# Editing a nanobody against a Paenibacillus SH3 domain protein

Our target was a variant SH3 domain-containing protein from Paenibacillus.

Target sequence: MKQYKVVYPHLSNYPDPIVLAIGDVVIYGREDTEFPNWIFCEAIHSKKRGWVPKQILSKPTEENKATVLAHYSAYELTVTPGMLVEKEFELNEWSFVHTTHGEKGWVPNRVLVIRLGENDHIKRSKREVRTYDNNV

Starting nanobody, numbered sequentially: QVQLVESGGGLVQPGGSLRLSCVASGFTSVAASMNWFRQAPGKEREFVAGVRGAGGRTYYADSVKGRFTVSRDDAKNTVYLQMNSLKPEDTGVYYCKRRDPFSPEALWGQGTQVTVSS

Predicted complex (target, then binder):
Amino acid sequence: MKQYKVVYPHLSNYPDPIVLAIGDVVIYGREDTEFPNWIFCEAIHSKKRGWVPKQILSKPTEENKATVLAHYSAYELTVTPGMLVEKEFELNEWSFVHTTHGEKGWVPNRVLVIRLGENDHIKRSKREVRTYDNNV
Amino acid sequence: QVQLVESGGGLVQPGGSLRLSCVASGFTSVAASMNWFRQAPGKEREFVAGVRGAGGRTYYADSVKGRFTVSRDDAKNTVYLQMNSLKPEDTGVYYCKRRDPFSPEALWGQGTQVTVSS
């Protein structure tokens, strides 16, 4: 709901990263020692490799296979100063964001500043209007 | 293609100082981990110091604590290693290594030679 403004550029360097759907099976590899809660995985279907948040993986089997529990893309989003984005979630000082045109991807938190506040006022005003809509 | 280029190595007397630089081409990320490693002749590459995560937390091998300082300049895409109170055992080729959580592989530079002669 809150918007962020991009204040520094970020260039995507990995144009074809691992992308996972719920129910996909991955080979569950090592946990990252520099960025906690990232697991190095290979997607069985696509053969792509990449770092995946531990939180979206089932517990691995004895054969080191895990099931994906949420949609995930390792795509970094190229952004330029002045762009507006909404944050979907944040891990390890990166944010997964979307633009007003529906583009999605990871950007570093440091390129974002929070844009204060008019959405909160609009939300309150809209709630008050809805109280009386069906008599008009 | 992204490349890392180290510079600033050289010959220095014991007790002297050097500042190494590692310049990253083609990206502006501050979330990457940037680490210095070194390799002496006949030995394995070992960790020296690094800046890890987007918050820039620093880490040091015990053998260099208090003598070396790692820092970065995001505007120049550069990480530095300030080396003070150099000892002959600091001699080796110094490499910088970059890691990004979304990249499947780390990136290494070509290295810069540091020689501390007694």
């Amino acid at each position: 709901m809150k918007q962020y403004k991009v204040v520094y550029p970020h260039l995507s360097n990995y144009p074809d990263p691992i992308v996972l759907a719920i129910g996909d099976v991955v080979i569950y590899g090592r946990e990252d020692t520099e960025f906690p809660n990232w697991i190095f995985c290979e997607a069985i279907h696509s053969k792509k490799r990449g770092w995946v948040p531990k939180q979206i993986l089932s517990k691995p089997t004895e054969e080191n296979k895990a099931t994906v529990l949420a949609h995930y893309s390792a795509y970094e989003l190229t952004v330029t100063p002045g762009m507006l984005v909404e944050k979907e979630f944040e891990l390890n000082e990166w944010s997964f964001v979307h633009t007003t045109h529906g583009e999605k991807g990871w950007v570093p938190n440091r390129v974002l500043v929070i844009r204060l506040g008019e959405n909160d006022h609009i939300k309150r005003s809209k709630r008050e209007v809805r109280t009386y809509d069906n008599n008009v | 293609q992204v490349q890392l280029v180290e510079s600033g190595g050289g010959l220095v007397q014991p007790g002297g100082s050097l500042r190494l630089s590692c310049v990253a081409s083609g990206f502006t990320s501050v979330a990457a981990s940037m680490n210095w490693f070194r390799q002496a002749p006949g030995k394995e590459r070992e960790f020296v110091a690094g800046v890890r995560g987007a918050g820039g937390r620093t880490y040091y091998a015990d053998s260099v604590k208090g003598r070396f300082t790692v820092s970065r300049d995001d505007a120049k895409n550069t990480v530095y290693l300030q080396m003070n109170s150099l000892k002959p055992e600091d001699t080796g080729v110094y490499y910088c290594k970059r890691r990004d959580p979304f990249s499947p592989e780390a990136l290494w530079g070509q290295g810069t030679q540091v020689t501390v002669s007694s």

All structures and binding effects here were computed, not measured.

## R to V at position 99

We began in CDR3, with R to V at position 99. The predicted effect was strongly negative. The arginine had formed a salt bridge with target D32 and rested against E34, F35 and W51, while the mutant could not be placed reliably. Valine probably lacked the reach and charge for this acidic patch.

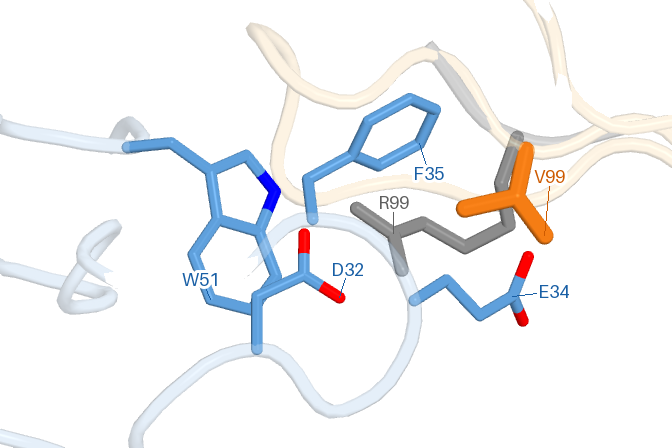
The position 99 edit, overlaid on the earlier pose near D32, E34, F35 and W51, with the old side chain gray, the new one orange and target residues blue. These views use one predicted model apiece and draw its polar contacts as dashes; the description keeps to bonds found in a majority of the models.

## F to Y at position 102

Also in CDR3, F to Y at position 102 had a negative predicted effect. The phenylalanine had nestled among target W38, A74, E76, W94 and W106. With tyrosine the pose became uncertain, perhaps because this largely aromatic pocket could not accommodate a hydroxyl.

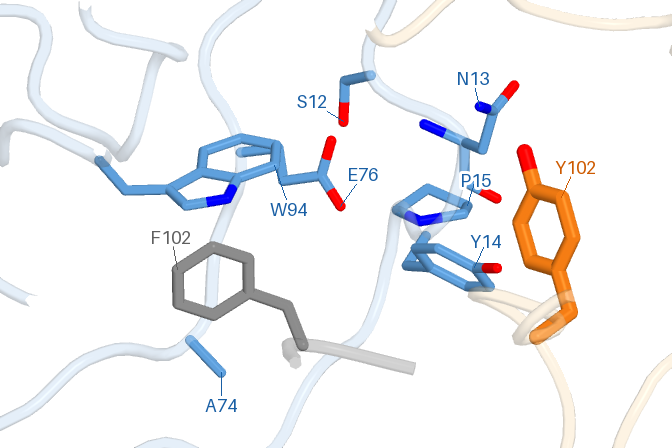
Y102 overlaid on the earlier pose, with target Y14, A74, E76 and W94.

## T to I at position 28

Over in CDR1, we had T to I at position 28, and the predicted effect was negative. Threonine had only grazed target P9 and H10, and the mutant gave no dependable pose. So faint a contact did not explain the loss.

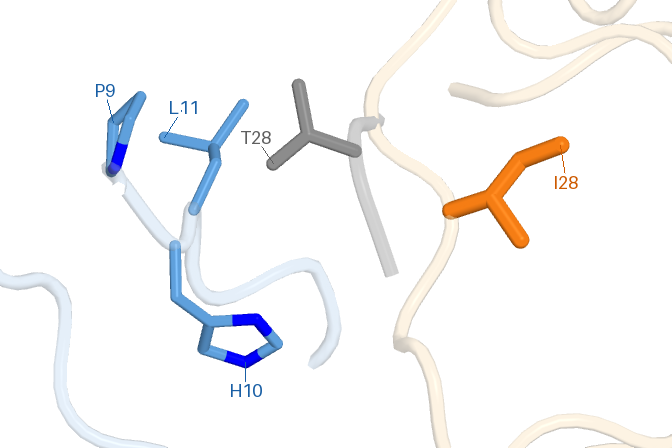
I28 overlaid on the earlier pose, beside target P9, H10 and L11.

## A to L at position 31

For A to L at position 31, again in CDR1, the predicted effect came out negative. Alanine had fitted against target W94 and P108. Leucine left the placement unresolved, possibly because the space suited only a small side chain.

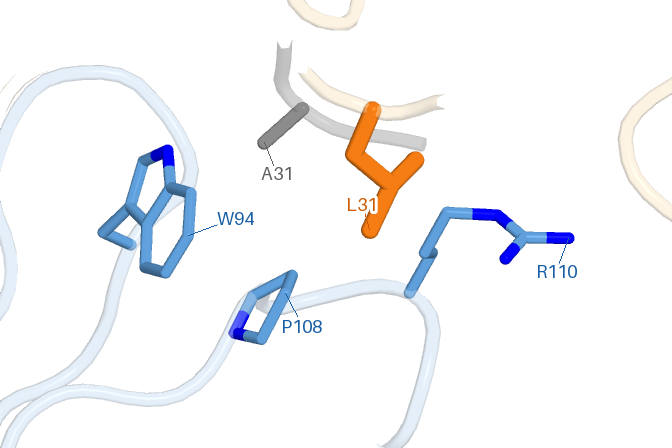
The position 31 edit with target W94, P108 and R110.

## R to A at position 52 and S to I at position 103

This mutant paired R to A at position 52, in CDR2, with S to I at position 103, in CDR3. Their joint predicted effect was sharply negative. R52 had leaned on target E34, while S103 had touched target Y14 and hydrogen-bonded through its backbone to W51. No trustworthy pose emerged, and we could not divide the blame.

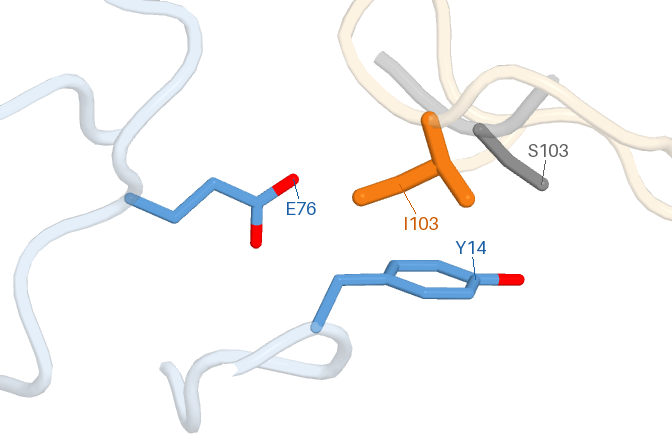
The position 103 edit with target Y14 and E76.

## V to L at position 30 and R to K at position 52

Together, V to L at position 30, in CDR1, and R to K at position 52 had a negative predicted effect. V30 had lain against target R110, and R52 against E34. One edit preserved hydrophobicity and the other charge, yet the pose was uncertain. Either could have been responsible.

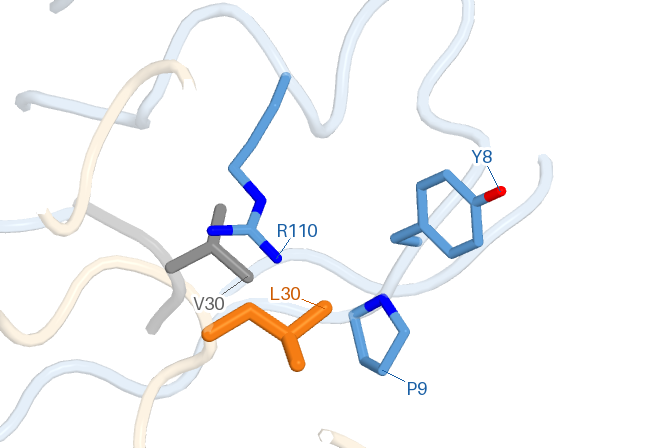
The position 30 edit with target Y8, P9 and R110.

## A to Y at position 54

In CDR2, A to Y at position 54 produced a large negative predicted effect. Alanine had sat against target E93, and the mutant had no convincing placement. The ring may have been too bulky there.

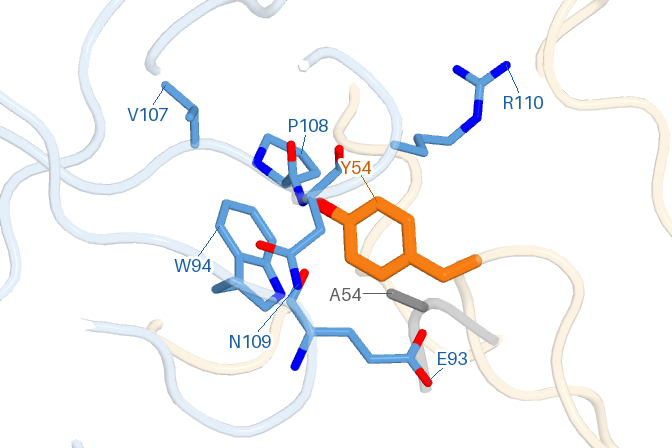
Y54 overlaid on the earlier pose, near target E93, W94 and R110.

## F to V at position 102

What about F to V at position 102? The predicted effect was negative, and the pose unreliable. Valine was still hydrophobic, but probably too short to span target W38, W94 and W106 as the ring had. We therefore kept the starting design as the incumbent.

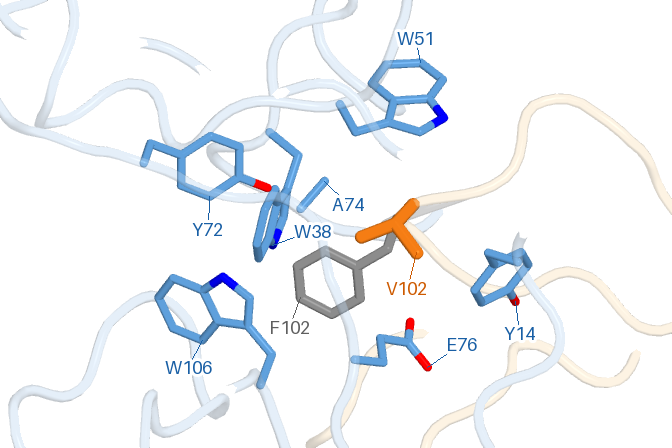
The edit to V102 with target W38, A74, E76 and W106.

## G to K at position 55 and P to R at position 101

Here G to K at position 55, in CDR2, came with P to R at position 101, in CDR3. The predicted effect was strongly positive, and this mutant became the incumbent.

G55 had brushed target E93, whereas lysine found no lasting partner. P101 had rested on target F35, W38 and W94, whereas arginine lay against the target's terminal V136. Elsewhere, nanobody A32 and R52 gained contact with target F35, and nanobody K97 lost its salt bridge to E34. Extra positive charge may have suited the acidic surface, but these contacts did not clearly explain the gain, and neither edit was tested alone.

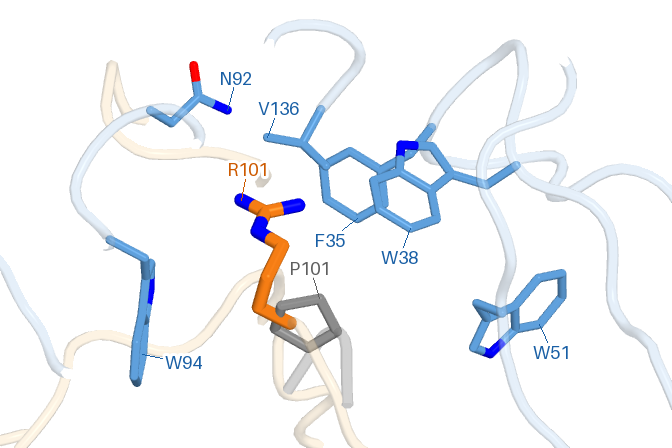
The position 101 edit with target F35, W38, W94 and V136.

## S to V at position 103

On that background, S to V at position 103 had a positive predicted effect. The incumbent's serine had only skimmed target Y14 and W51, but valine settled against Y14, plausibly offering its ring a better nonpolar surface. We carried this edit forward with K55 and R101.

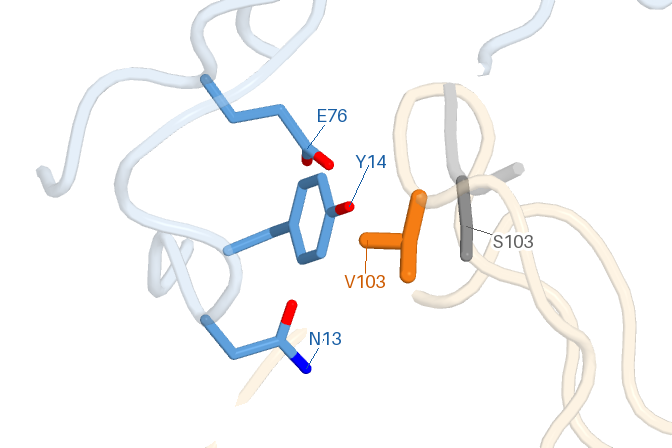
The edit to V103 with target N13, Y14 and E76.

## F to W at position 102

With F to W at position 102, the predicted effect was heavily negative. The incumbent's phenylalanine had contacted target A74, E76, W94 and W106, and tryptophan yielded no reliable pose. Alongside tyrosine and valine, this suggested a pocket selective for size and shape.

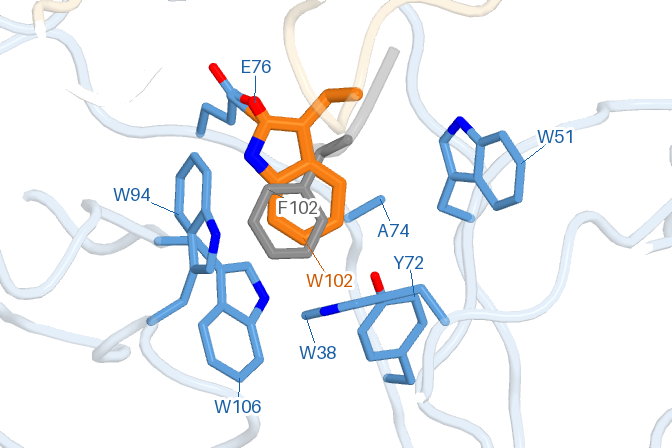
The edit to W102 with target A74, E76, W94 and W106.

## D to S at position 100

Next came D to S at position 100, in CDR3, and a large negative predicted effect. Aspartate had held no stable target contact in the incumbent, while serine hydrogen-bonded to target E76. Nanobody V2 also gained contact with target N13, and A31 with W94 and P108.

But notice what went missing: nanobody A32 left target F35, and N35 lost its hydrogen bond to E34. The nanobody may have shifted, giving up contacts worth more than those it gained.

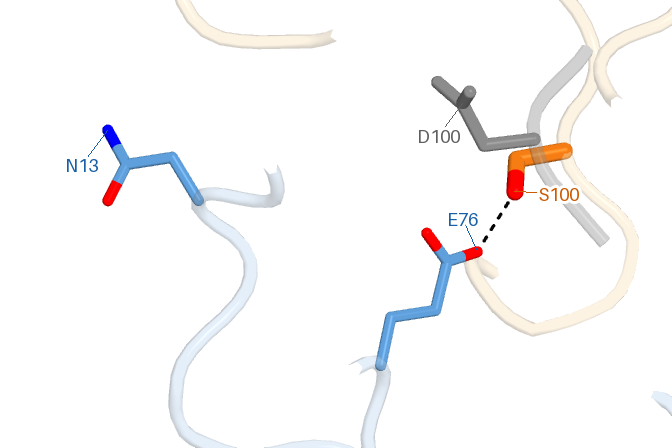
The position 100 edit with target N13 and E76.

## R to L at position 99 and F to I at position 102

The predicted effect of R to L at position 99 plus F to I at position 102 was strongly negative. In the incumbent, R99 had formed salt bridges with target D32 and E34, and F102 had occupied the pocket at W94 and W106. The mutant lacked that charge and that ring, and its pose was unresolved. Either loss might have sufficed.

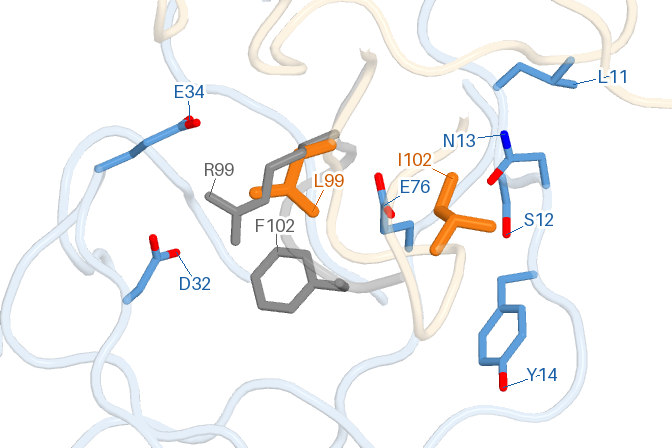
L99 and I102 overlaid on the earlier pose, with target Y14, D32, E34 and E76.

## V to W at position 30 and F to V at position 102

Combining V to W at position 30 with F to V at position 102 gave a steeply negative predicted effect. V30 had met target R110, F102 had filled its pocket, and the mutant could not be positioned with confidence. V102 had already been unfavorable alone on the starting design, so tryptophan's share remained unknown.

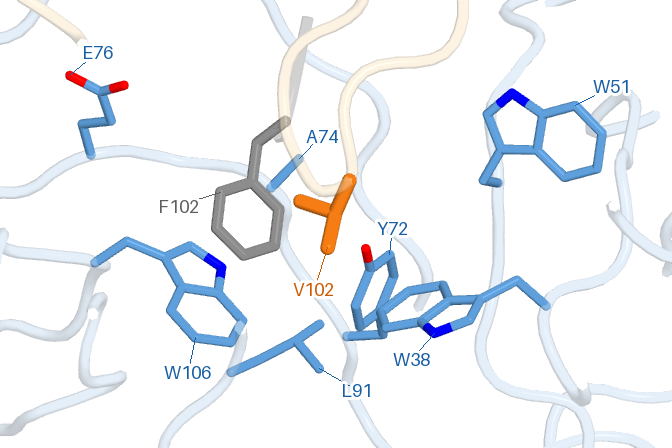
The edit to V102 with target W38, A74, E76 and W106.

## E to R at position 105

Reversing a CDR3 charge, E to R at position 105, had a negative predicted effect. Glutamate had formed a salt bridge with target R49, whereas arginine held no persistent contact, presumably because like charges repel. A new hydrogen bond between nanobody T28 and target H10 apparently did not compensate.

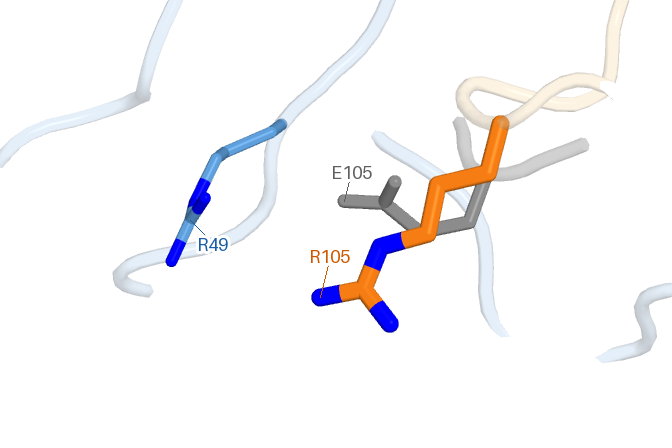
The position 105 edit with target R49.

## R to N at position 52

For R to N at position 52, the predicted effect was large and negative. Arginine had pressed against target E34 and F35, which asparagine scarcely reached. Nanobody A32 lost F35 and R99 lost its packing against E34, although A31 gained target W94. Arginine's long, charged side chain probably helped seat this region.

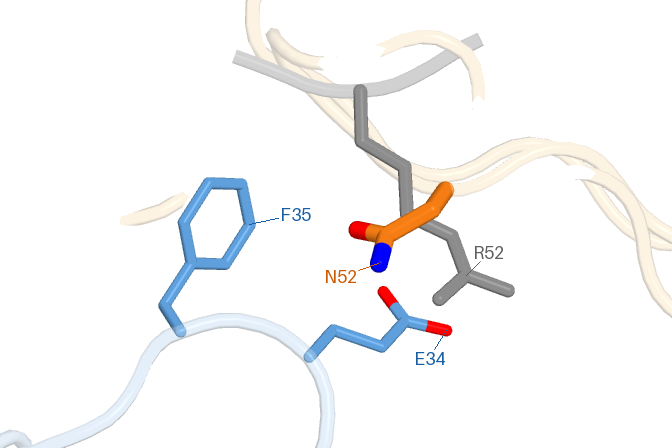
The edit to N52 with target E34 and F35.

## The final design and what the target wanted

The best design overall carried G to K at position 55, P to R at position 101 and S to V at position 103. Its predicted effect relative to the start was strongly positive, with moderate confidence in the interface.

Final nanobody: QVQLVESGGGLVQPGGSLRLSCVASGFTSVAASMNWFRQAPGKEREFVAGVRGAKGRTYYADSVKGRFTVSRDDAKNTVYLQMNSLKPEDTGVYYCKRRDRFVPEALWGQGTQVTVSS

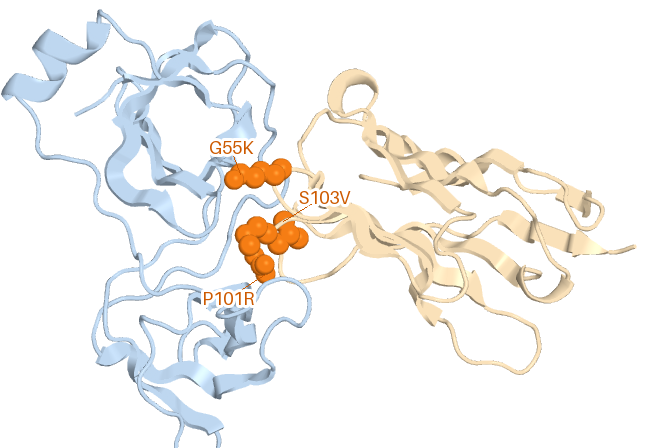
The final complex, with the target pale blue, the nanobody pale orange and the changed side chains as orange spheres.

So what did the predictions favor? Around target D32, E34 and F35, they favored long, positive side chains at nanobody positions 52 and 99, with S33 and N35 hydrogen-bonding to E34. R101, which arrived together with K55, formed a salt bridge to target D32 and lay against W38 and W51 in the final model. That differed from its earlier placement, so its role remained tentative.

The pocket at target W94 and W106 favored phenylalanine at 102. Target Y14 favored a compact hydrophobic valine at 103, with nanobody P104 alongside, and target R49 favored a negative charge at 105.

The predictions argued against shortening or neutralizing the arginines at 52 and 99, resizing the side chain at 102, adding bulk at 31 or 54, and reversing the charge at 105. They also favored keeping T28 and D100, even though those residues made little or no direct contact with the target.